# Designing a minibinder for the flagellar basal body rod protein FlgB

Target, FlgB from Planctomycetota: MLSPTNARQPGESMGEWTTRLIESRTTHAVELAARFAEERQRVLAENVANIDTPDHHSRTLDAASFQKSLSRALHAARERGSARVELQGNSQARTDPHGRLRVDPGREPAPNVLFHDGTNARLDALLSDASQNSLTYNVATQLLKNRFDGLLNAIRGRVS

Starting binder: MNELEREIDQILESAKRQFDEELDENPSISPELKRRLKKIFAQYLEDVKTLFGVIAKEVEADE

Predicted complex (target, then binder):
């Protein structure tokens, strides 16, 4: 995050301050989505690696639950006038005091079941989830890159 | 449509175009399989759009 404070700065108009808050909040939200997708990819890869491991309990990071907690956190940040997004009410995904994502993947209560006919369906579902998750990561990183490039252009315009 | 929504749409449209073009350039894939793969990928794009739409909705609410 390139904006170090939520507080309105000396000489900053109300409109400038509001715009800076919204841009920082947006960047933080996209960063959290990128980190969640990154961590979820690791969990999905572990599940694939253990697809035929007897008595193994798969781990999960639930994308729908993350989406809901992100929505609530964004709404709450807007009501507080804060640039910081704070994930609440999600045991699998929280924000630490520095605004960084912390995950605690859920544990499937039933262990893996060894079926020839069931293993292929589970593998297909895991690979589908991994593909969708990879796309999520790519979109998030592209959005972050666009914001970084915009900042660099503003700096270069000032120096030239 | 706010700037973030336009940005998301542009990224997803580019991804869709690239995927569709790569499929269409491969003569070994049947037209039926091409259609099915395009439909699956379009579904992934819609799901991803929903996640980032959460963020874009809050930007719109600030306007």
């Amino acid at each position: 995050m390139l904006s170090p404070t939520n507080a309105r700065q000396p000489g900053e108009s109300m409109g400038e301050w509001t715009t800076r808050l919204i841009e920082s909040r947006t960047t933080h939200a996209v960063e959290l989505a990128a980190r969640f997708a990154e961590e979820r990819q690791r969990v999905l890869a572990e599940n694939v690696a253990n697809i035929d491991t007897p008595d193994h309990h798969s781990r999960t990071l639930d994308a729908a639950s993350f989406q809901k907690s992100l929505s609530r956190a964004l709404h709450a940040a807007r009501e507080r006038g804060s640039a910081r997004v704070e994930l609440q009410g999600n045991s699998q995904a929280r924000t630490d005091p520095h605004g960084r994502l912390r995950v605690d993947p859920g544990r499937e209560p039933a262990p893996n079941v060894l079926f020839h006919d069931g293993t292929n369906a589970r593998l297909d579902a895991l690979l589908s989830d991994a593909s969708q998750n990879s796309l999520t990561y790519n979109v998030a990183t592209q959005l972050l890159k666009n914001r970084f490039d915009g900042l660099l252009n503003a700096i270069r315009g000032r120096v030239s | 449509m706010n700037e973030l929504e336009r940005e998301i749409d542009q990224i997803l449209e580019s991804a869709k175009r690239q995927f569709d073009e790569e499929l269409d350039e491969n003569p070994s894939i049947s037209p039926e399989l091409k259609r099915r793969l395009k439909k699956i990928f379009a579904q992934y794009l819609e799901d991803v759009k929903t996640l980032f739409g959460v963020i874009a909705k809050e930007v719109e609410a600030d306007e």

All structures and binding effects described here are computed, not measured.

## Variant 1

Problem: The starting binder is our first baseline. If we introduce Ile55→Phe, should we expect it to improve?

Solution: No, expect a large decline. Ile55, on the binder's second helix, fills a hydrophobic patch formed by the target's Ala29, Val30, Leu70 and Leu74. With Phe, the binder cannot be placed reliably, perhaps because the rigid ring does not fit. The edit is dropped.

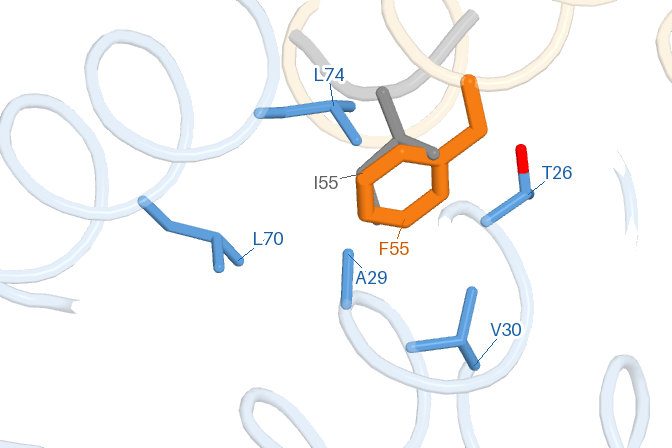
Ile55→Phe near the target's Ala29, Val30, Leu70 and Leu74, with the old side chain gray, the new one orange and target residues blue. Only one of the repeated predictions is pictured each time, with dashes for its possible hydrogen bonds; the text follows the consensus of the predictions, so the two can differ.

## Variant 2

Problem: Assess whether the Glu58→Asp variant is likely to gain or lose affinity for the target.

Solution: Likely neither; affinity probably holds. The shorter acid on the second helix keeps its contact with the target's Leu74 and its salt bridge to Arg78, while trading His75 for a salt bridge to Arg25. Either acid appears to suit these arginines. Glu58 stays.

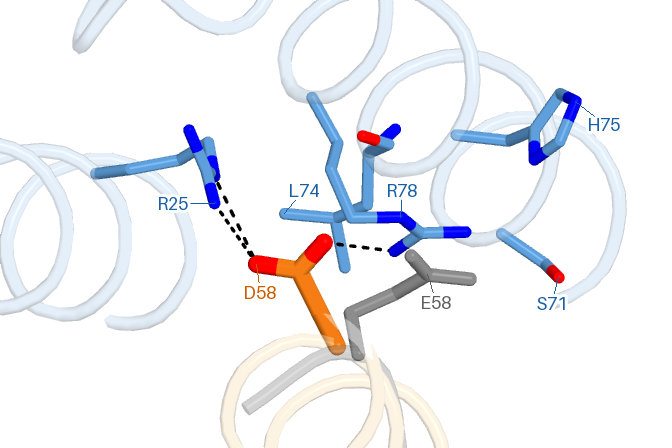
Glu58→Asp with the target's Arg25, Leu74, His75 and Arg78.

## Variant 3

Problem: Is the Asp47→Asn/Leu51→Phe variant predicted to bind more strongly or more weakly than the baseline?

Solution: More strongly. On the second helix, Asn47 preserves the hydrogen bond to the target's Gln132 without a charge. Phe51 keeps leucine's contacts with the target's Phe66 and Gln67 and also reaches Thr136. The ring may fill spare room, but neither edit is tested alone. Both enter the baseline.

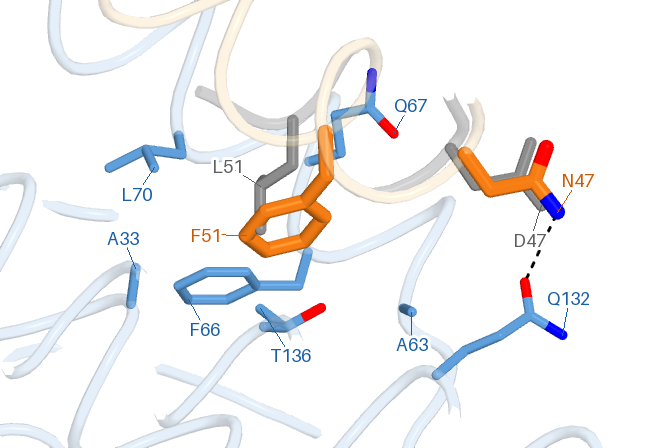
Asp47→Asn/Leu51→Phe with the target's Phe66, Gln67, Gln132 and Thr136.

## Variant 4

Problem: If we introduce Ile8→Phe, should we expect the binder to improve?

Solution: No, expect a large decline. Both side chains touch the target's Leu143 from the first helix, but the binder's neighboring Glu7 now loses its contact with Leu143 and its hydrogen bond to Asn146. The bulky ring may disturb how this helix sits. Ile8 stays.

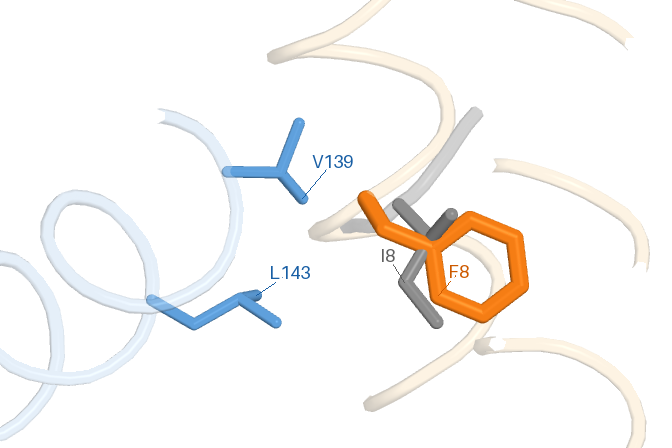
Ile8→Phe beside the target's Val139 and Leu143.

## Variant 5

Problem: Assess whether the Phe19→Lys/Asp62→Ser variant is likely to gain or lose affinity.

Solution: Likely to gain affinity. Neither Phe nor Lys at binder position 19 contacts the target consistently. Near the binder's C-terminus, Ser62 still touches the target's Ile22, leaves Arg78 and replaces a salt bridge to Arg25 with a hydrogen bond. These contacts do not explain the gain, and either edit could be responsible. Both are carried forward.

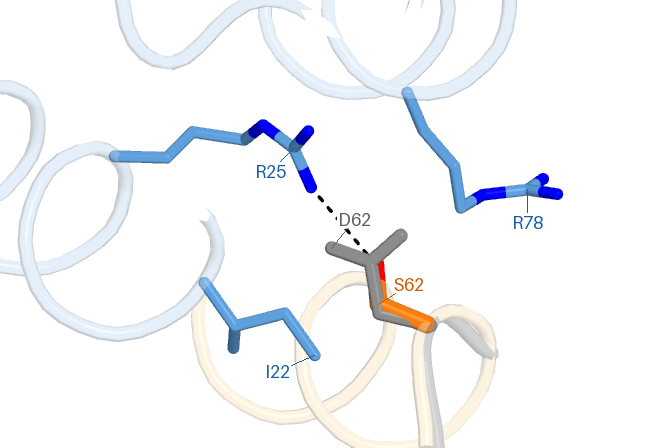
Asp62→Ser with the target's Ile22, Arg25 and Arg78.

## Variant 6

Problem: Is the Phe41→Arg variant a stronger or weaker binder than the baseline?

Solution: Weaker, the prediction says. Phe41, on the second helix, rests against the target's Leu135, whereas Arg finds no lasting partner. A charged side chain is probably a poor cover for this nonpolar spot, even though the binder's Leu12 now reaches it. Phe41 stays.

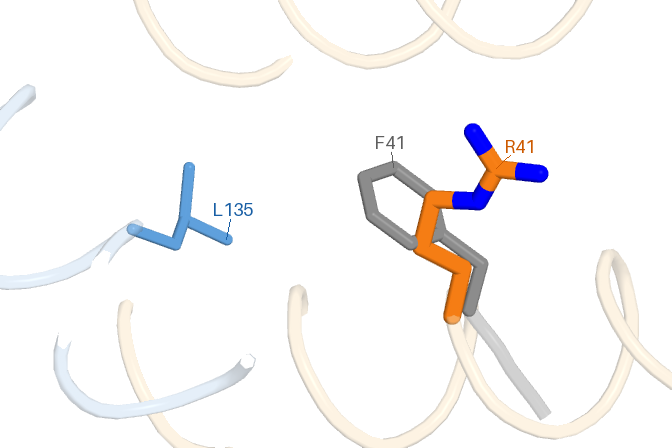
Phe41→Arg next to the target's Leu135.

## Variant 7

Problem: If we introduce Leu12→Ile/Ile55→Val, should we expect the binder to improve?

Solution: No, expect a decline. Position 12, on the first helix, only grazes the target's Val139 with either residue. Val55 keeps the target's Leu74 but loses Ala29, Val30 and Leu70. An underfilled patch is the likelier cause, though the pairing prevents a firm assignment. Neither edit is kept.

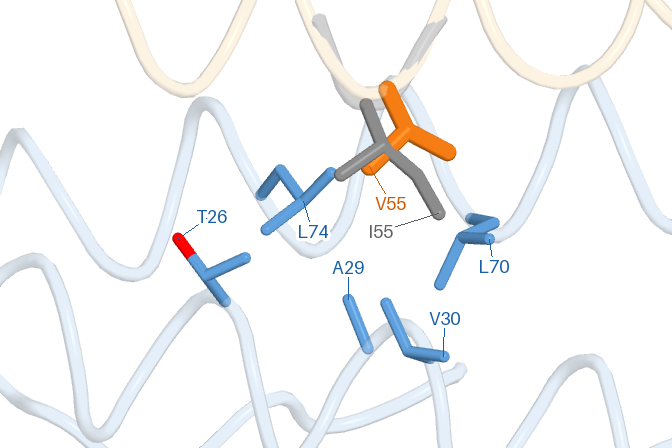
Ile55→Val facing the target's Ala29, Val30, Leu70 and Leu74.

## Variant 8

Problem: Assess whether the Tyr44→His variant is likely to gain or lose affinity.

Solution: Likely to gain affinity. His44, on the second helix, keeps the hydrogen bond to the target's Ser128 and the packing on Ser128 and Gln132, giving up Ser131. Nearby, the binder's Asn47 gains packing on Gln132, and its Val48 on Thr136 and Val139. A smaller polar ring may let the helix settle closer. His44 joins the baseline.

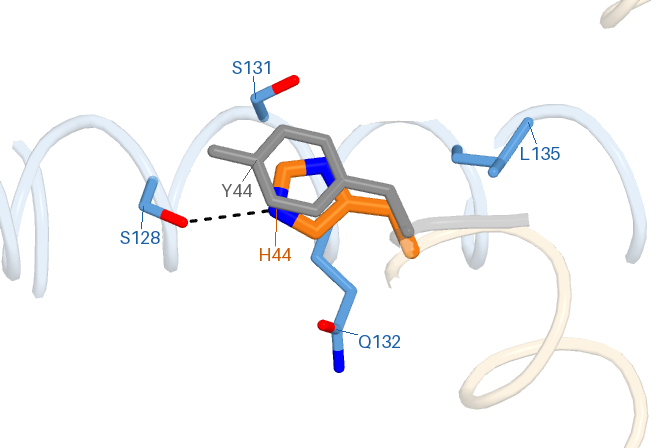
Tyr44→His with the target's Ser128, Ser131 and Gln132.

## Variant 9

Problem: Is the Thr50→Asn variant a stronger or weaker binder than the baseline?

Solution: Neither; it is predicted to be about on par. Thr50, on the second helix, just brushes the target's Gln67, and Asn50 forms a backbone hydrogen bond with that residue. Such a peripheral bond may offer little over bonding to water. Thr50 stays.

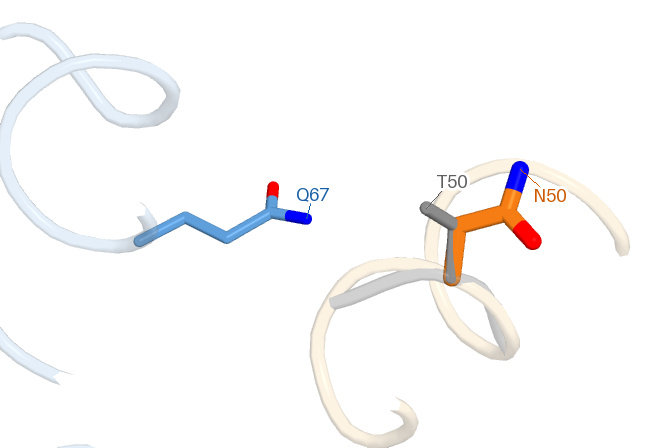
Thr50→Asn beside the target's Gln67.

## Variant 10

Problem: If we introduce Glu7→Gln/Glu58→Trp, should we expect the binder to improve?

Solution: No, expect a decline. On the first helix, Gln7 keeps the target's Leu143 but loses the hydrogen bond to Asn146 and the salt bridge to Arg147. Trp58 lies against the target's Arg25, Leu74 and Arg78 and bonds to Leu74's backbone, but cannot form a salt bridge. The binder's Ser62 also loses its bond to Arg25. This variant alone cannot separate the edits, and both are dropped.

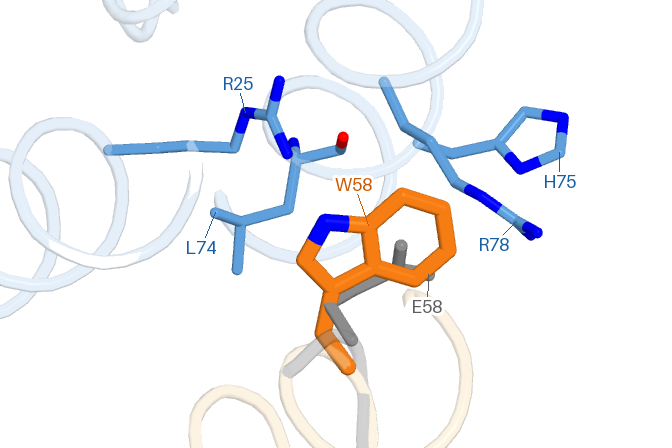
Glu58→Trp among the target's Arg25, Leu74, His75 and Arg78.

## Variant 11

Problem: Assess whether the Glu7→Pro variant is likely to gain or lose affinity.

Solution: Likely to lose a great deal of affinity. Pro7 hardly reaches the target's Leu143 and Asn146, and the salt bridge to Arg147 disappears. Proline also lacks the backbone NH that helical hydrogen bonding needs, so it may distort the first helix. Glu7 stays.

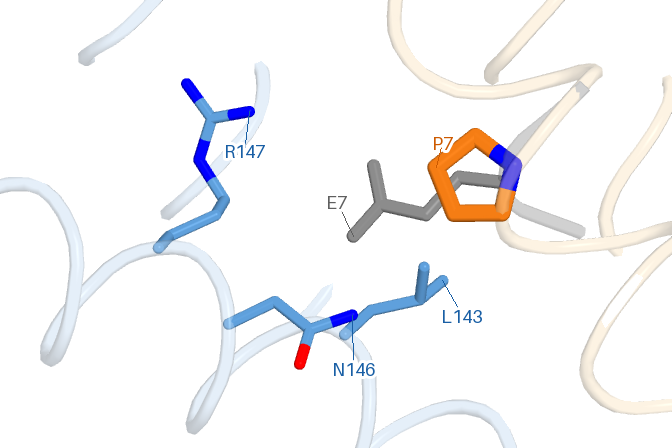
Glu7→Pro near the target's Leu143, Asn146 and Arg147.

## Variant 12

Problem: Is the Glu7→Gln variant a stronger or weaker binder than the baseline?

Solution: Neither; the prediction puts them about level. Gln7 only skims the target's Leu143 and Asn146 and makes no salt bridge, so glutamate's polar bonds appear dispensable. This points to Trp58 as the main liability in variant 10, and to backbone distortion in variant 11. The baseline is unchanged.

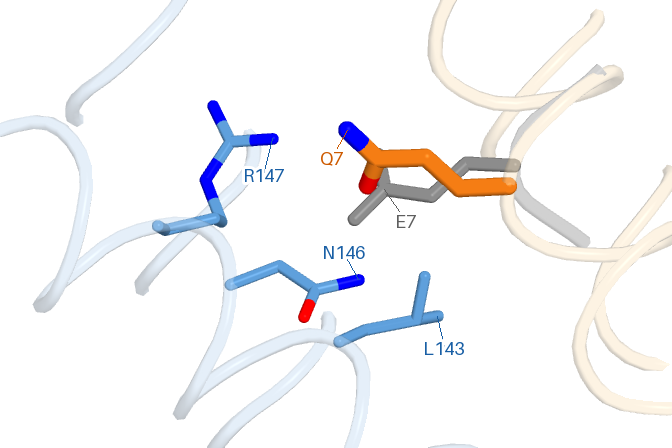
Glu7→Gln near the target's Leu143, Asn146 and Arg147.

## Variant 13

Problem: If we introduce Ile55→Leu, should we expect the binder to improve?

Solution: No, expect a decline. Leu55 keeps the target's Ala29 and Leu74 but misses Val30 and Leu70, and the binder's Phe51 loses contact with Ala33. Leucine matches isoleucine in size but branches differently, suggesting that this patch selects for shape as well as hydrophobicity. Ile55 stays.

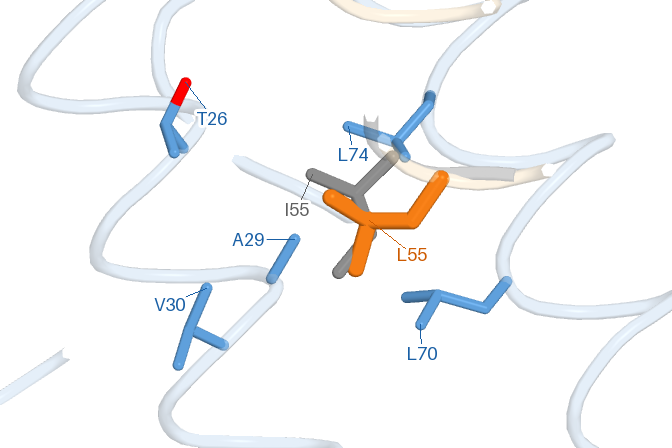
Ile55→Leu facing the target's Ala29, Val30, Leu70 and Leu74.

## Variant 14

Problem: Assess whether the Ala15→Met/Glu58→Asp variant is likely to gain or lose affinity.

Solution: Likely neither; affinity probably holds. On the first helix, Ala15 scarcely meets the target's Leu135, while the longer Met reaches Asn138 and Val139. Asp58 again pairs with the target's Arg25 and Arg78. Losses elsewhere, including the binder's Leu45 against Leu135 and its Ile55 against Leu74, may offset the added packing. Neither edit is kept.

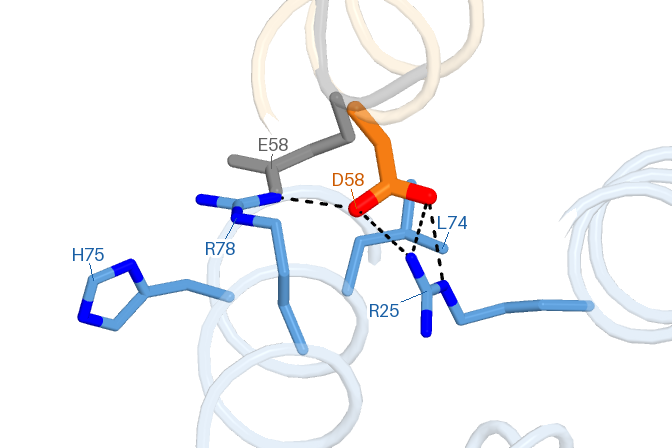
Glu58→Asp with the target's Arg25, Leu74, His75 and Arg78.

## Variant 15

Problem: Is the Ile8→Leu/Ile11→Thr variant a stronger or weaker binder than the baseline?

Solution: Weaker, by prediction. Leu8 has only a glancing contact with the target's Leu143. The smaller, polar Thr11 keeps Val139 and Gln142 but loses Leu143, as does the binder's Glu7. The first helix probably needs to cover this leucine, though either edit could be at fault. Both are dropped.

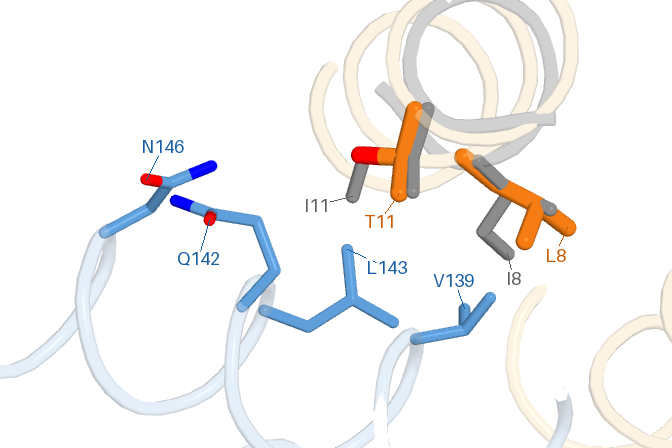
Ile8→Leu/Ile11→Thr with the target's Val139, Gln142 and Leu143.

## Variant 16

Problem: If we introduce Glu7→Ala/Ile55→His, should we expect the binder to improve?

Solution: No, expect a large decline. Ala7 retains only a faint touch on the target's Leu143. His55 keeps the target's Leu70 and Leu74 but leaves Ala29 and Val30 for Gln67 and Ser71, which the binder's Val54 no longer contacts. A polar ring in the hydrophobic patch is the likelier culprit, although Ala7 is not tested alone. Neither edit is kept.

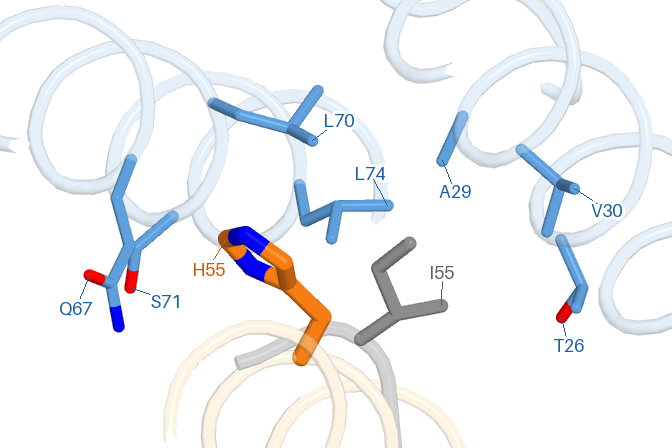
Ile55→His with the target's Ala29, Val30, Gln67, Leu70, Ser71 and Leu74.

## Variant 17

Problem: Assess whether the Glu7→Met/Glu58→Asp variant is likely to gain or lose affinity.

Solution: Likely neither; expect little change. Met7 lies against the target's Leu143 and Asn146 without glutamate's polar bonds, and Asp58 forms salt bridges to Arg25 and Arg78. This supports the inference that binder position 7 needs no charge. The baseline stands.

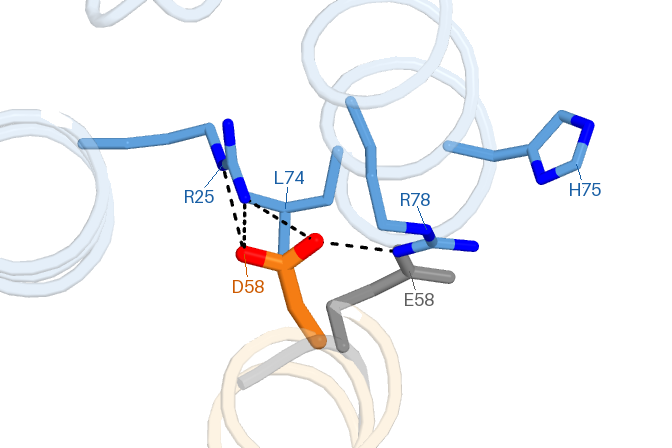
Glu58→Asp beside the target's Arg25, Leu74, His75 and Arg78.

## Variant 18

Problem: Is the Phe52→Leu/Ala61→Trp variant a stronger or weaker binder than the baseline?

Solution: It is predicted to be weaker. In the middle of the interface, Leu52 keeps the target's Thr136 and Val139 but falls short of Ala140 and Leu143. Near the binder's C-terminus, Trp61 makes less contact with the target's Arg78 than alanine does. Lost central packing is a plausible cause, but Trp61 may contribute. Both edits are dropped.

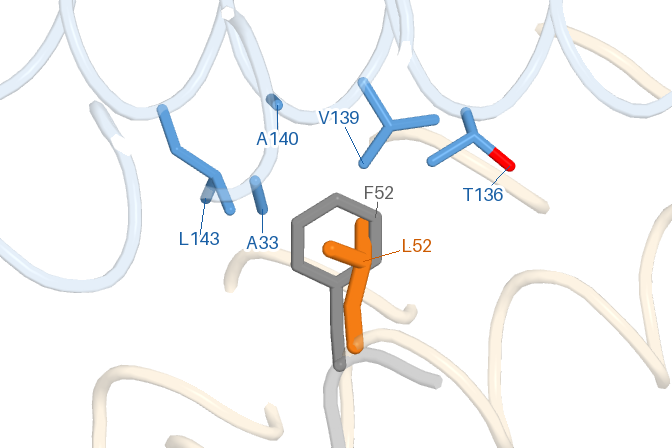
Phe52→Leu facing the target's Thr136, Val139, Ala140 and Leu143.

## The final design

The best design is variant 8, which carries Phe19→Lys/Tyr44→His/Asp47→Asn/Leu51→Phe/Asp62→Ser. It is predicted to bind far better than the starting design, with a confidently modelled interface.

Final binder: MNELEREIDQILESAKRQKDEELDENPSISPELKRRLKKIFAQHLENVKTFFGVIAKEVEASE

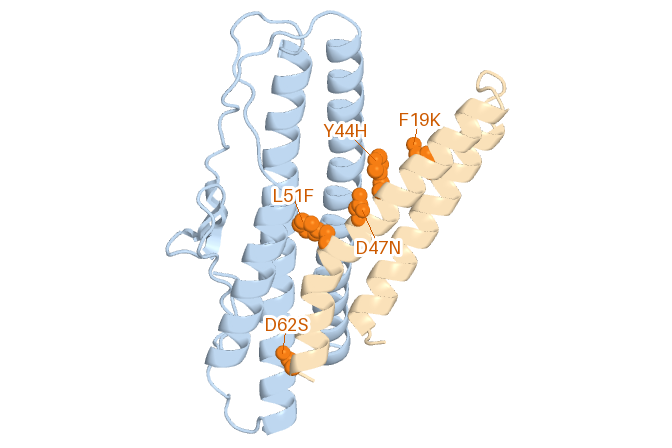
The whole final complex, with the target pale blue, the binder pale orange and side chains that differ from the start shown as orange spheres.

## What this target wants

The predictions favor a closely fitted hydrophobic face on the binder's second helix. Ile55 suits the target's Ala29, Val30, Leu70 and Leu74, and every variant replacing it fares worse. Phe41 and Val48 cover the target's Leu135, while Phe51 and Phe52 spread across Phe66 and the surface from Thr136 to Leu143, though neither of these rings is tested alone. On the first helix, Ile8 and Ile11 appear well matched to the target's Leu143.

At the edges, the predictions favor modest polar side chains: the binder's His44 against the target's Ser128, and either acid at position 58 against Arg78. Asn47, Ser62 and the noncontacting Lys19 are supported only as parts of paired edits. Binder position 7 tolerates Glu, Gln or Met, and extra contacts from positions 15 and 50 bring no clear benefit.

The changes predicted to hurt are Phe at binder positions 8 or 55, Leu at 55, Arg at 41, Pro at 7 and probably Trp at 58. Paired edits also caution against shrinking positions 11, 52 or 55, or making 55 polar.